# An antibody Fv against a Prevotella DUF3887 protein

A loop tyrosine stands out at this site on a DUF3887 domain-containing protein from an unclassified Prevotella. Beside it lies a short helix carrying an aspartate, an isoleucine and a valine. All structures and outcomes here come from computation, with no affinity measured.

Target, possibly one domain of the protein: MKHSFVILMFLSAAIFTGCGQKHYAKQLISDFLDKNLNDPNIGSMSYGELDSTIYITDSIIQVMHQQADTMKAFRPKIQYNAKDKLAEKLLFMTVKFKQDNEKHTYTFYFDYGLQEILAFKRN

Starting Fv: VH: EVQLVESGGGLVQPGGSLRLSCAASGFSLRKAGIHWVRQAPGKGLEWVAYILVDIDFIYYADSVKGRFTISADTSKNTAYLQMNSLRAEDTAVYYCARSTVQRHRDGSSSEVIDYWGQGTLVTVSS VL: DIQMTQSPSSLSASVGDRVTITCRASQSISSYLAWYQQKPGKAPKLLIYSASTLQSGVPSRFSGSRSGTDFTLTISSLQPEDFATYYCQQSYAFPFTFGQGTKVEIK

In silico complex, binder last:
């Protein structure tokens, strides 16, 4: 029935959007790591949940950028997209992987629209 | 009402250790920046350390890196400053302070320290 | 690190005087500057944040302004309770830093 299909489409769109957001966040992280790791050959990755925060400031982002520039696992000139500060709320996701017998755990911060990675930190 | 109460100050010999506490009330420590700021006798204010629990973010002044550790216990709504390898120049009143995030029209944001505790005196002397 | 240079280090003034304290940042800090008042034996008290926004409960005789990297705290008519030490503080970049302070004394 059309009415039931519309209700299912709305519920499916909400569920798909939730699954789509998490999947798209993973894709942004994967693409970022492929561009910015010195050795992009890493094993399977473990992703955390997609969550949000309202407490990231510009001074904190500056520190994350500075600290990322000193991380040996990453290339010296880490590529971020253009800065966008349209929303006060940011999304974030933690990722874990192993490389050279070393555990790597990072938290990535996104704009609320999942257009770009703004910063990341090592846990 | 927002309150911050420091404790744990005292007299300690050089090379010794102290742990300062900052008991917060009237707000959740998880949702605010917590700073330690010190003031040597007759001197100005010196920023020491920062923790923001919500995002697990910590930053130290260079003068204390490797010697001091800031932490928090959210179940007790209390922040701590563990001070090791103390030196005479660490003698000061230590203030605990809260900051909140201010959003600006250009989309940028910054911290504003709006409440301070009474301070606790640390004296490092042989 | 961003240095904050206050001027003067101290001044003497009478009740009713207009008092001006200047703070200069070693680089651009936008408007991310706060002013604090500290009386002997007391914790600092926030007066002004974002360079010019008056904190709630602070008398209107206090005002702040910015010109580039120069910031000014003005007390339009000094009152007996205003004799204190004043500090500026930047929150643009870690580590946050304070000016060295300006002591306002009774003449």
């Amino acid at each position: 029935m059309k009415h039931s299909f519309v209700i299912l489409m709305f519920l499916s769109a909400a569920i798909f959007t939730g699954c789509g957001q998490k999947h798209y966040a993973k894709q942004l992280i994967s693409d970022f790591l492929d561009k910015n790791l010195n050795d992009p050959n890493i094993g399977s990755m473990s992703y955390g949940e997609l969550d949000s925060t309202i407490y990231i400031t510009d001074s904190i982002i500056q520190v994350m950028h500075q600290q990322a520039d000193t991380m040996k696992a990453f290339r010296p000139k880490i590529q971020y997209n253009a800065k966008d500060k349209l929303a006060e709320k940011l999304l974030f996701m933690t990722v874990k992987f192993k490389q050279d017998n070393e555990k790597h755990t990072y938290t990535f911060y996104f704009d609320y629209g999942l257009q770009e990675i703004l910063a990341f930190k090592r846990n | 009402e927002v309150q911050l109460v420091e404790s744990g100050g005292g007299l300690v010999q050089p090379g010794g250790s102290l742990r300062l506490s900052c008991a917060a009330s009237g707000f959740s420590l998880r949702k605010a920046g917590i700073h330690w700021v010190r003031q040597a006798p007759g001197k100005g204010l010196e920023w020491v350390a920062y923790i923001l629990v919500d995002i697990d973010f910590i930053y130290y002044a260079d003068s204390v890196k490797g010697r001091f550790t800031i932490s928090a216990d959210t179940s007790k709504n209390t922040a701590y400053l563990q001070m090791n390898s103390l030196r005479a120049e660490d003698t000061a009143v230590y203030y605990c302070a809260r900051s909140t995030v201010q959003r600006h029209r250009d989309g940028s944001s910054s911290e504003v320290i709006d409440y301070w505790g009474q301070g606790t005196l640390v004296t490092v002397s042989s | 690190d961003i240095q904050m240079t206050q001027s003067p280090s101290s001044l003497s003034a009478s009740v009713g005087d207009r008092v001006t304290i200047t703070c200069r940042a070693s680089q651009s800090i936008s408007s991310y500057l706060a002013w604090y008042q500290q009386k002997p034996g007391k914790a600092p008290k926030l007066l002004i944040y974002s360079a010019s926004t008056l904190q709630s409960g602070v008398p209107s005789r206090f005002s702040g302004s910015r010109s580039g990297t120069d910031f000014t705290l003005t007390i339009s008519s000094l009152q007996p309770e205003d004799f204190a030490t004043y500090y500026c503080q930047q929150s643009y970049a870690f580590p946050f830093t304070f000016g060295q302070g300006t002591k306002v004394e009774i003449k």

Numbering runs sequentially along each chain. Heavy CDR-H1, H2 and H3 surround target Tyr55, while CDR-H2 and light CDR-L3 meet the helix spanning target Asp58 to Val63. Each variant is built on and compared with the working design, the best so far.

## The helix face around target Val63

The first variant is heavy Tyr59Lys + light Tyr92Met. Heavy Tyr59 rests against target Val63, and light Tyr92 has a backbone hydrogen bond with target Gln62. The modelled interface deteriorates sharply. Both new residues keep those contacts, so the contacts do not explain the loss, and neither change can be blamed alone.

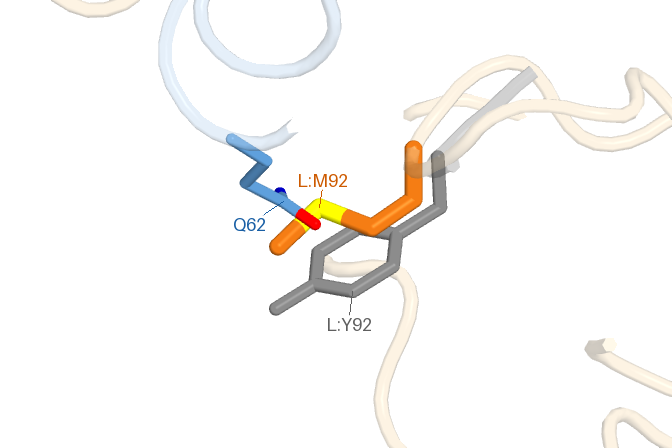
Light Tyr92Met is shown by target Gln62, with the old side chain gray, the new one orange and target residues blue. These views use one predicted model apiece and draw its polar contacts as dashes; the description keeps to bonds found in a majority of the models.

Heavy Phe57Tyr adds a hydroxyl to a ring that lies against target Ile60 and Val63. The modelled interaction gets much weaker. The complex no longer has a reliable predicted arrangement. One inference is that this greasy spot has little room for an extra atom, especially one needing a hydrogen-bond partner.

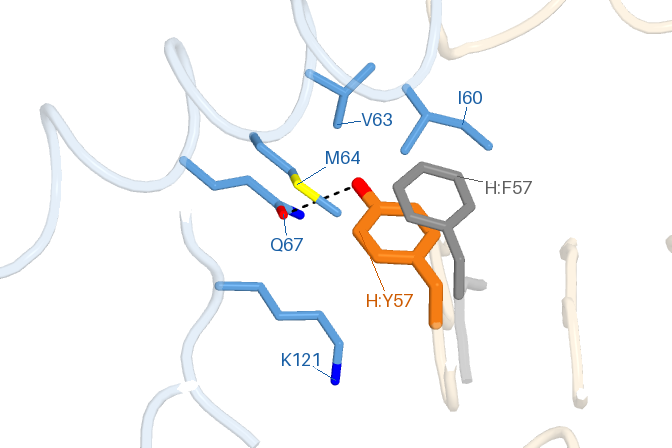
Heavy Phe57Tyr is shown with target Ile60, Val63, Met64, Gln67 and Lys121.

Heavy Tyr59Pro + light Ser91Gly replaces the tyrosine on target Val63 and a serine that grazes target Ser59. A large deterioration of the modelled interface follows. Heavy Pro59 holds no lasting contact, light Gly91 still grazes the serine, and light Phe94 loses target Ile60. Lost packing may contribute, though either change could also disturb the backbone.

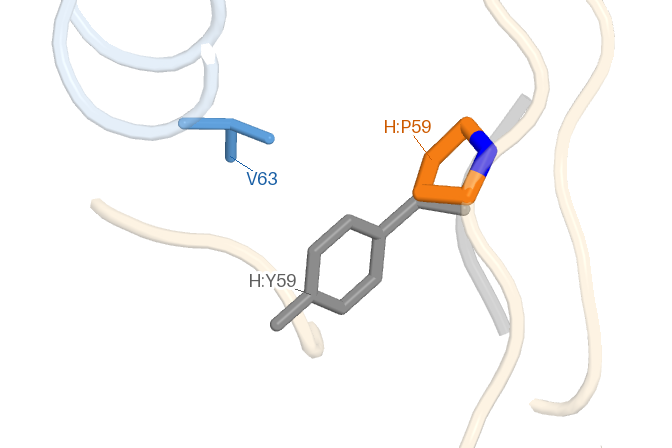
Heavy Tyr59Pro is shown with target Val63.

## The tip of CDR-H3

Heavy Ser109Arg lengthens a residue that only brushes target Ile56, Thr57 and Asp58. The modelled interaction gets weaker. Yet the arginine hydrogen-bonds to the backbone of target Ile56 and Ala87, packs against Thr57 and Leu86, and makes a backbone-to-backbone bond with Asp58. Confining a long, charged side chain may cost more than these contacts return.

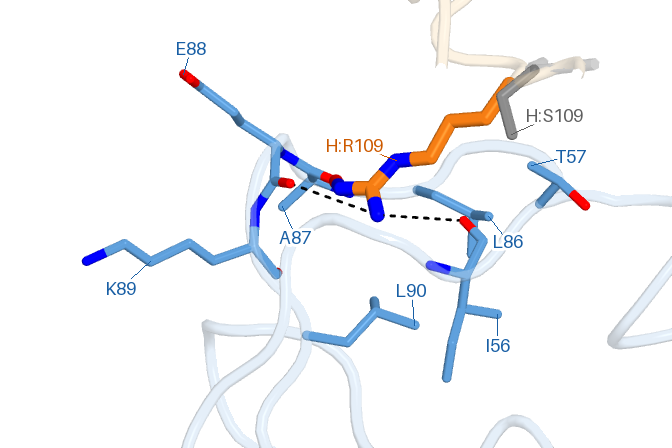
Heavy Ser109Arg is shown among target Ile56, Thr57, Leu86, Ala87, Glu88, Lys89 and Leu90.

Heavy Ser109Pro puts a compact ring in place of the same loosely touching serine. The modelled interface is essentially unchanged, and the serine stays. Proline meets target Thr57 and Leu86 and bonds backbone to backbone with Asp58. Heavy Glu111 gains hydrogen bonds to target Thr57 and Ser59, and light Phe96 settles against that serine. Again, extra contacts bring no predicted advantage.

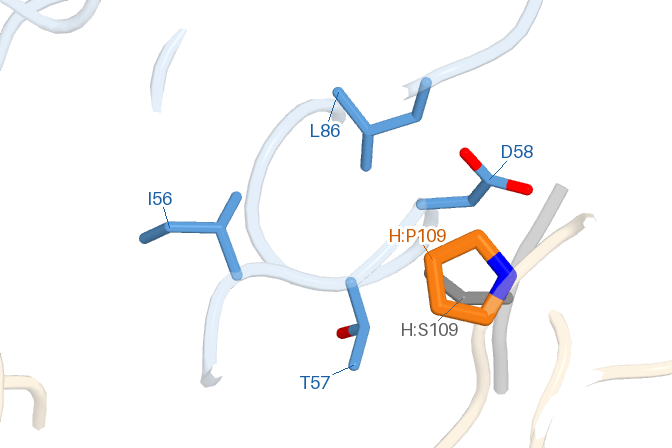
Heavy Ser109Pro is shown with target Ile56, Thr57, Asp58 and Leu86.

## The aromatics of CDR-H2 and CDR-L3

Heavy Tyr59Ser removes the ring from target Val63, with no accompanying change. The modelled interface deteriorates. Serine makes no consistent target contact, and light Phe94 again loses target Ile60. This suggests that the tyrosine both covers the valine and supports the neighbouring light-chain ring.

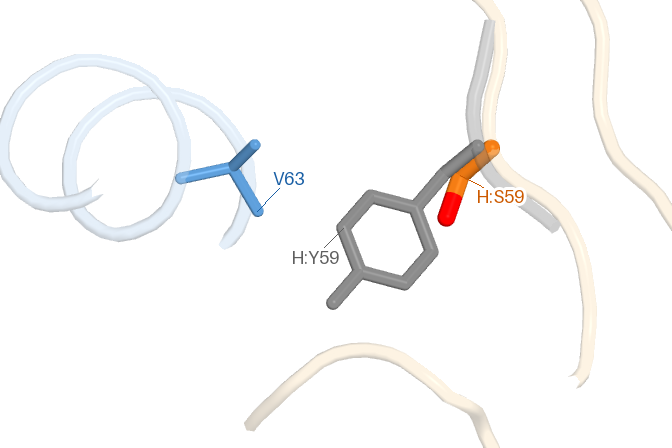
Heavy Tyr59Ser is shown with target Val63.

Light Tyr92Trp enlarges the residue that has a backbone hydrogen bond with target Gln62. The modelled interaction holds about level, and the change is not kept. Tryptophan preserves the bond, which probably depends little on which ring is present.

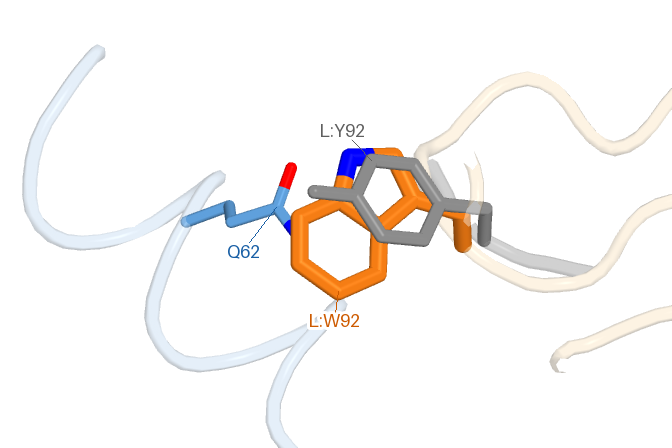
Light Tyr92Trp is shown with target Gln62.

Light Phe96Leu trims a side chain that just reaches target Ser59. There is little difference in the modelled interface, so phenylalanine remains. Leucine has no persistent target contact, implying that the original touch contributes little in this design.

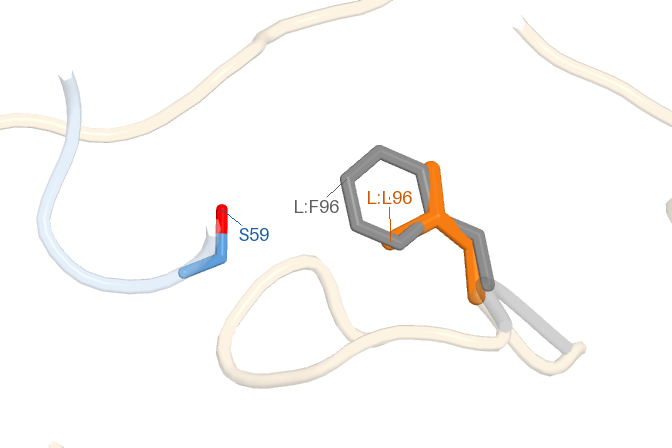
Light Phe96Leu is shown with target Ser59.

Heavy Tyr59Lys + heavy Ser108Thr alters the tyrosine on target Val63 and a CDR-H3 serine that skims target Asp58. The modelled interaction gets far weaker. Lysine still reaches the valine and threonine still skims the aspartate, but light Phe94 loses target Ile60. Both lysine variants carry a second change, yet together with the serine result they suggest a preference for the broad tyrosine ring.

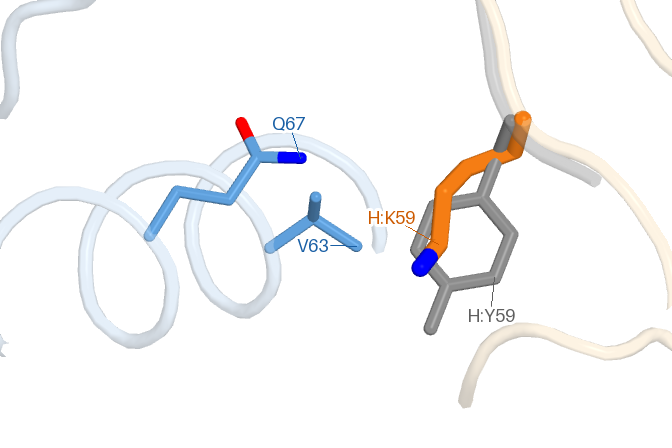
Heavy Tyr59Lys is shown with target Val63 and Gln67.

Heavy Phe57Lys exchanges the ring on target Ile60 and Val63 for a flexible, charged chain. The modelled interface deteriorates severely. No dependable placement of the antibody emerges. As with tyrosine here, a polar group on a hydrophobic patch is a plausible cause.

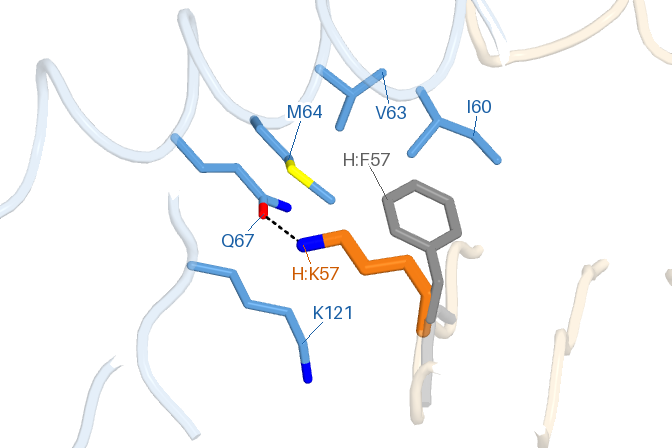
Heavy Phe57Lys is shown with target Ile60, Val63, Met64, Gln67 and Lys121.

## Around target Tyr55 and Asp58

Heavy Asp54Ile replaces an aspartate that hydrogen-bonds to target Thr53 and leans on target Tyr55. The modelled interaction gets stronger, and this variant becomes the working design. Isoleucine keeps the tyrosine contact but gives up the hydrogen bond, while heavy Leu52 loosens from the same ring. A hydrocarbon probably suits the aromatic surface better than a carboxylate, which is costly to strip of water.

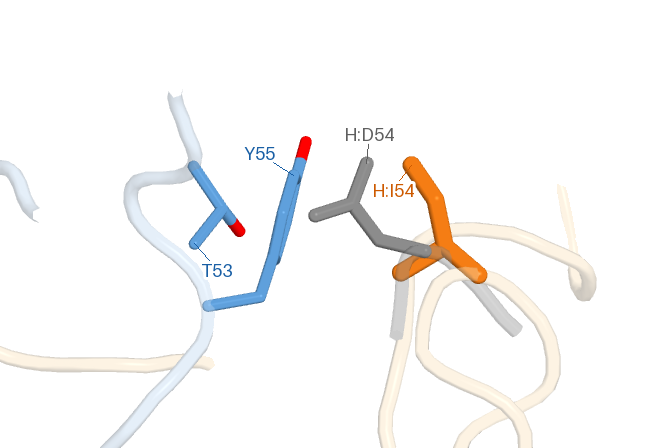
Heavy Asp54Ile is shown with target Thr53 and Tyr55.

Light Tyr32Asn shortens a CDR-L1 residue that hydrogen-bonds to target Asp58. The modelled interface improves, and the change joins heavy Ile54 in the working design. Asparagine has no regular target contact, but heavy Ser109 gains hydrogen bonds with the aspartate, involving the backbone of each residue. Removing the bulky ring may let CDR-H3 sit more comfortably there.

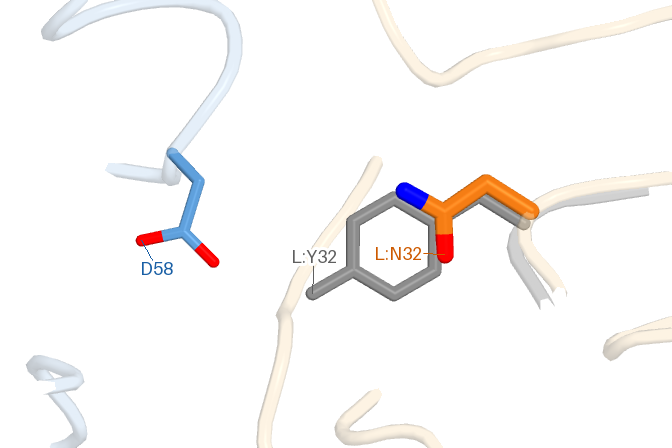
Light Tyr32Asn is shown with target Asp58.

## Along the helix from target Asp58 to Val63

Heavy Tyr50Arg changes a CDR-H2 residue in only marginal contact with target Ile60. The modelled interaction becomes much weaker. The prediction cannot settle on a trustworthy complex. So light a contact hardly explains this; the tyrosine may support surrounding loops, or the charge may be unwelcome near the isoleucine.

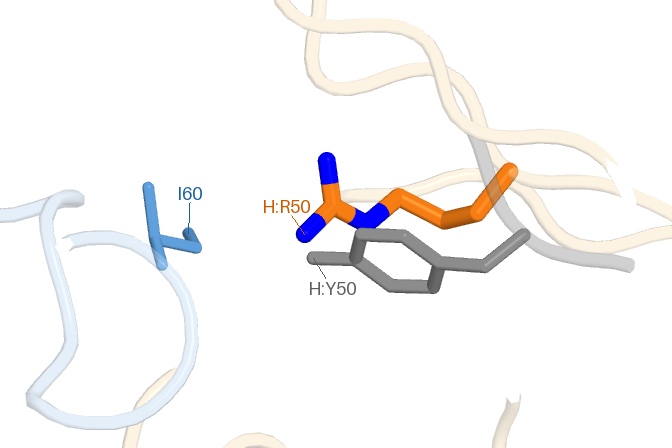
Heavy Tyr50Arg is shown with target Ile60.

Light Ser91Asp + light Tyr92Lys replaces the serine grazing target Ser59 and the tyrosine with a backbone bond to target Gln62. The modelled interface improves, and both changes enter the working design. Light Lys92 forms a salt bridge with target Asp58, while light Asp91 makes no stable target contact. Light Phe94 regains target Ile60 and light Phe96 packs against target Ser59, although heavy Ser109 loses its bond to the aspartate's backbone. Charge pairing is a likely contributor, but neither change is tested alone.

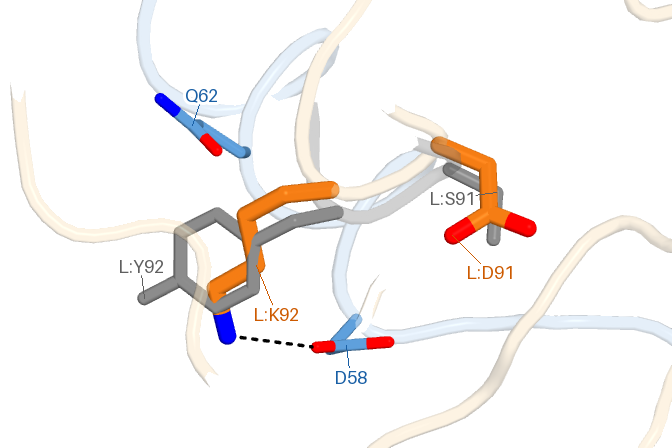
Light Ser91Asp + light Tyr92Lys is shown with target Asp58 and Gln62.

Heavy Leu52Thr + heavy Phe57Trp changes a leucine that now only brushes target Tyr55 and Ile60, along with the ring on target Ile60 and Val63. The modelled interaction gets far weaker, and the working design stands. Threonine has no sustained contact, while tryptophan keeps both partners and adds target Met64. Heavy Ser109 recovers its bond to the target Asp58 backbone and heavy Glu111 packs against target Thr57, but the light Lys92 salt bridge disappears. The larger ring might shift the fit, though the leucine's removal could equally be responsible.

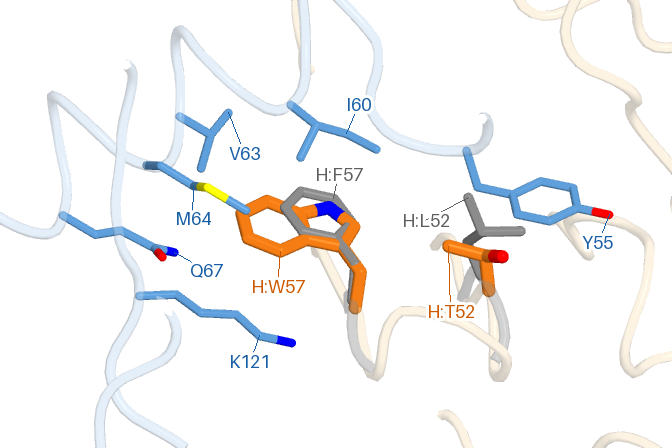
Heavy Leu52Thr + heavy Phe57Trp is shown with target Tyr55, Ile60, Val63, Met64, Gln67 and Lys121.

## What this target wants

The best design overall carries heavy Asp54Ile + light Tyr32Asn + light Ser91Asp + light Tyr92Lys. Its modelled interaction is far stronger than the starting one, and its interface is predicted with confidence.

Final Fv: VH: EVQLVESGGGLVQPGGSLRLSCAASGFSLRKAGIHWVRQAPGKGLEWVAYILVIIDFIYYADSVKGRFTISADTSKNTAYLQMNSLRAEDTAVYYCARSTVQRHRDGSSSEVIDYWGQGTLVTVSS VL: DIQMTQSPSSLSASVGDRVTITCRASQSISSNLAWYQQKPGKAPKLLIYSASTLQSGVPSRFSGSRSGTDFTLTISSLQPEDFATYYCQQDKAFPFTFGQGTKVEIK

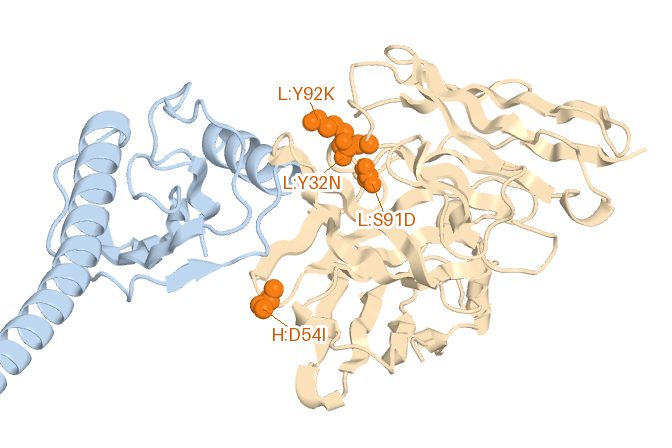
The whole final complex shows the target in pale blue, the binder in pale orange and the side chains that differ from the start as orange spheres.

The predictions favor hydrophobic cover over target Ile60 and Val63, supplied by heavy Ile55, Phe57 and Tyr59 and light Phe94. At target Tyr55, beside heavy Lys31, they prefer nonpolar heavy Ile54 to a hydrogen-bonding aspartate.

Around target Asp58, they favor asparagine over tyrosine at light 32, and light Lys92 together with light Asp91. Heavy 109 does better with compact serine or proline than with arginine. The final model also has heavy Ile55 and Asp56 making backbone hydrogen bonds with target Lys121, heavy Val101 against target Thr57, and heavy Arg103 bonding to the backbone of target Ile54 and Ile56; changes at these binder positions remain untested.

The predictions argue against polar replacements for heavy Phe57, giving up the ring of heavy Tyr59, arginine at heavy 50, and the Leu52Thr + Phe57Trp pair in the heavy chain. They favor side chains suited to the local surface over simply adding contacts.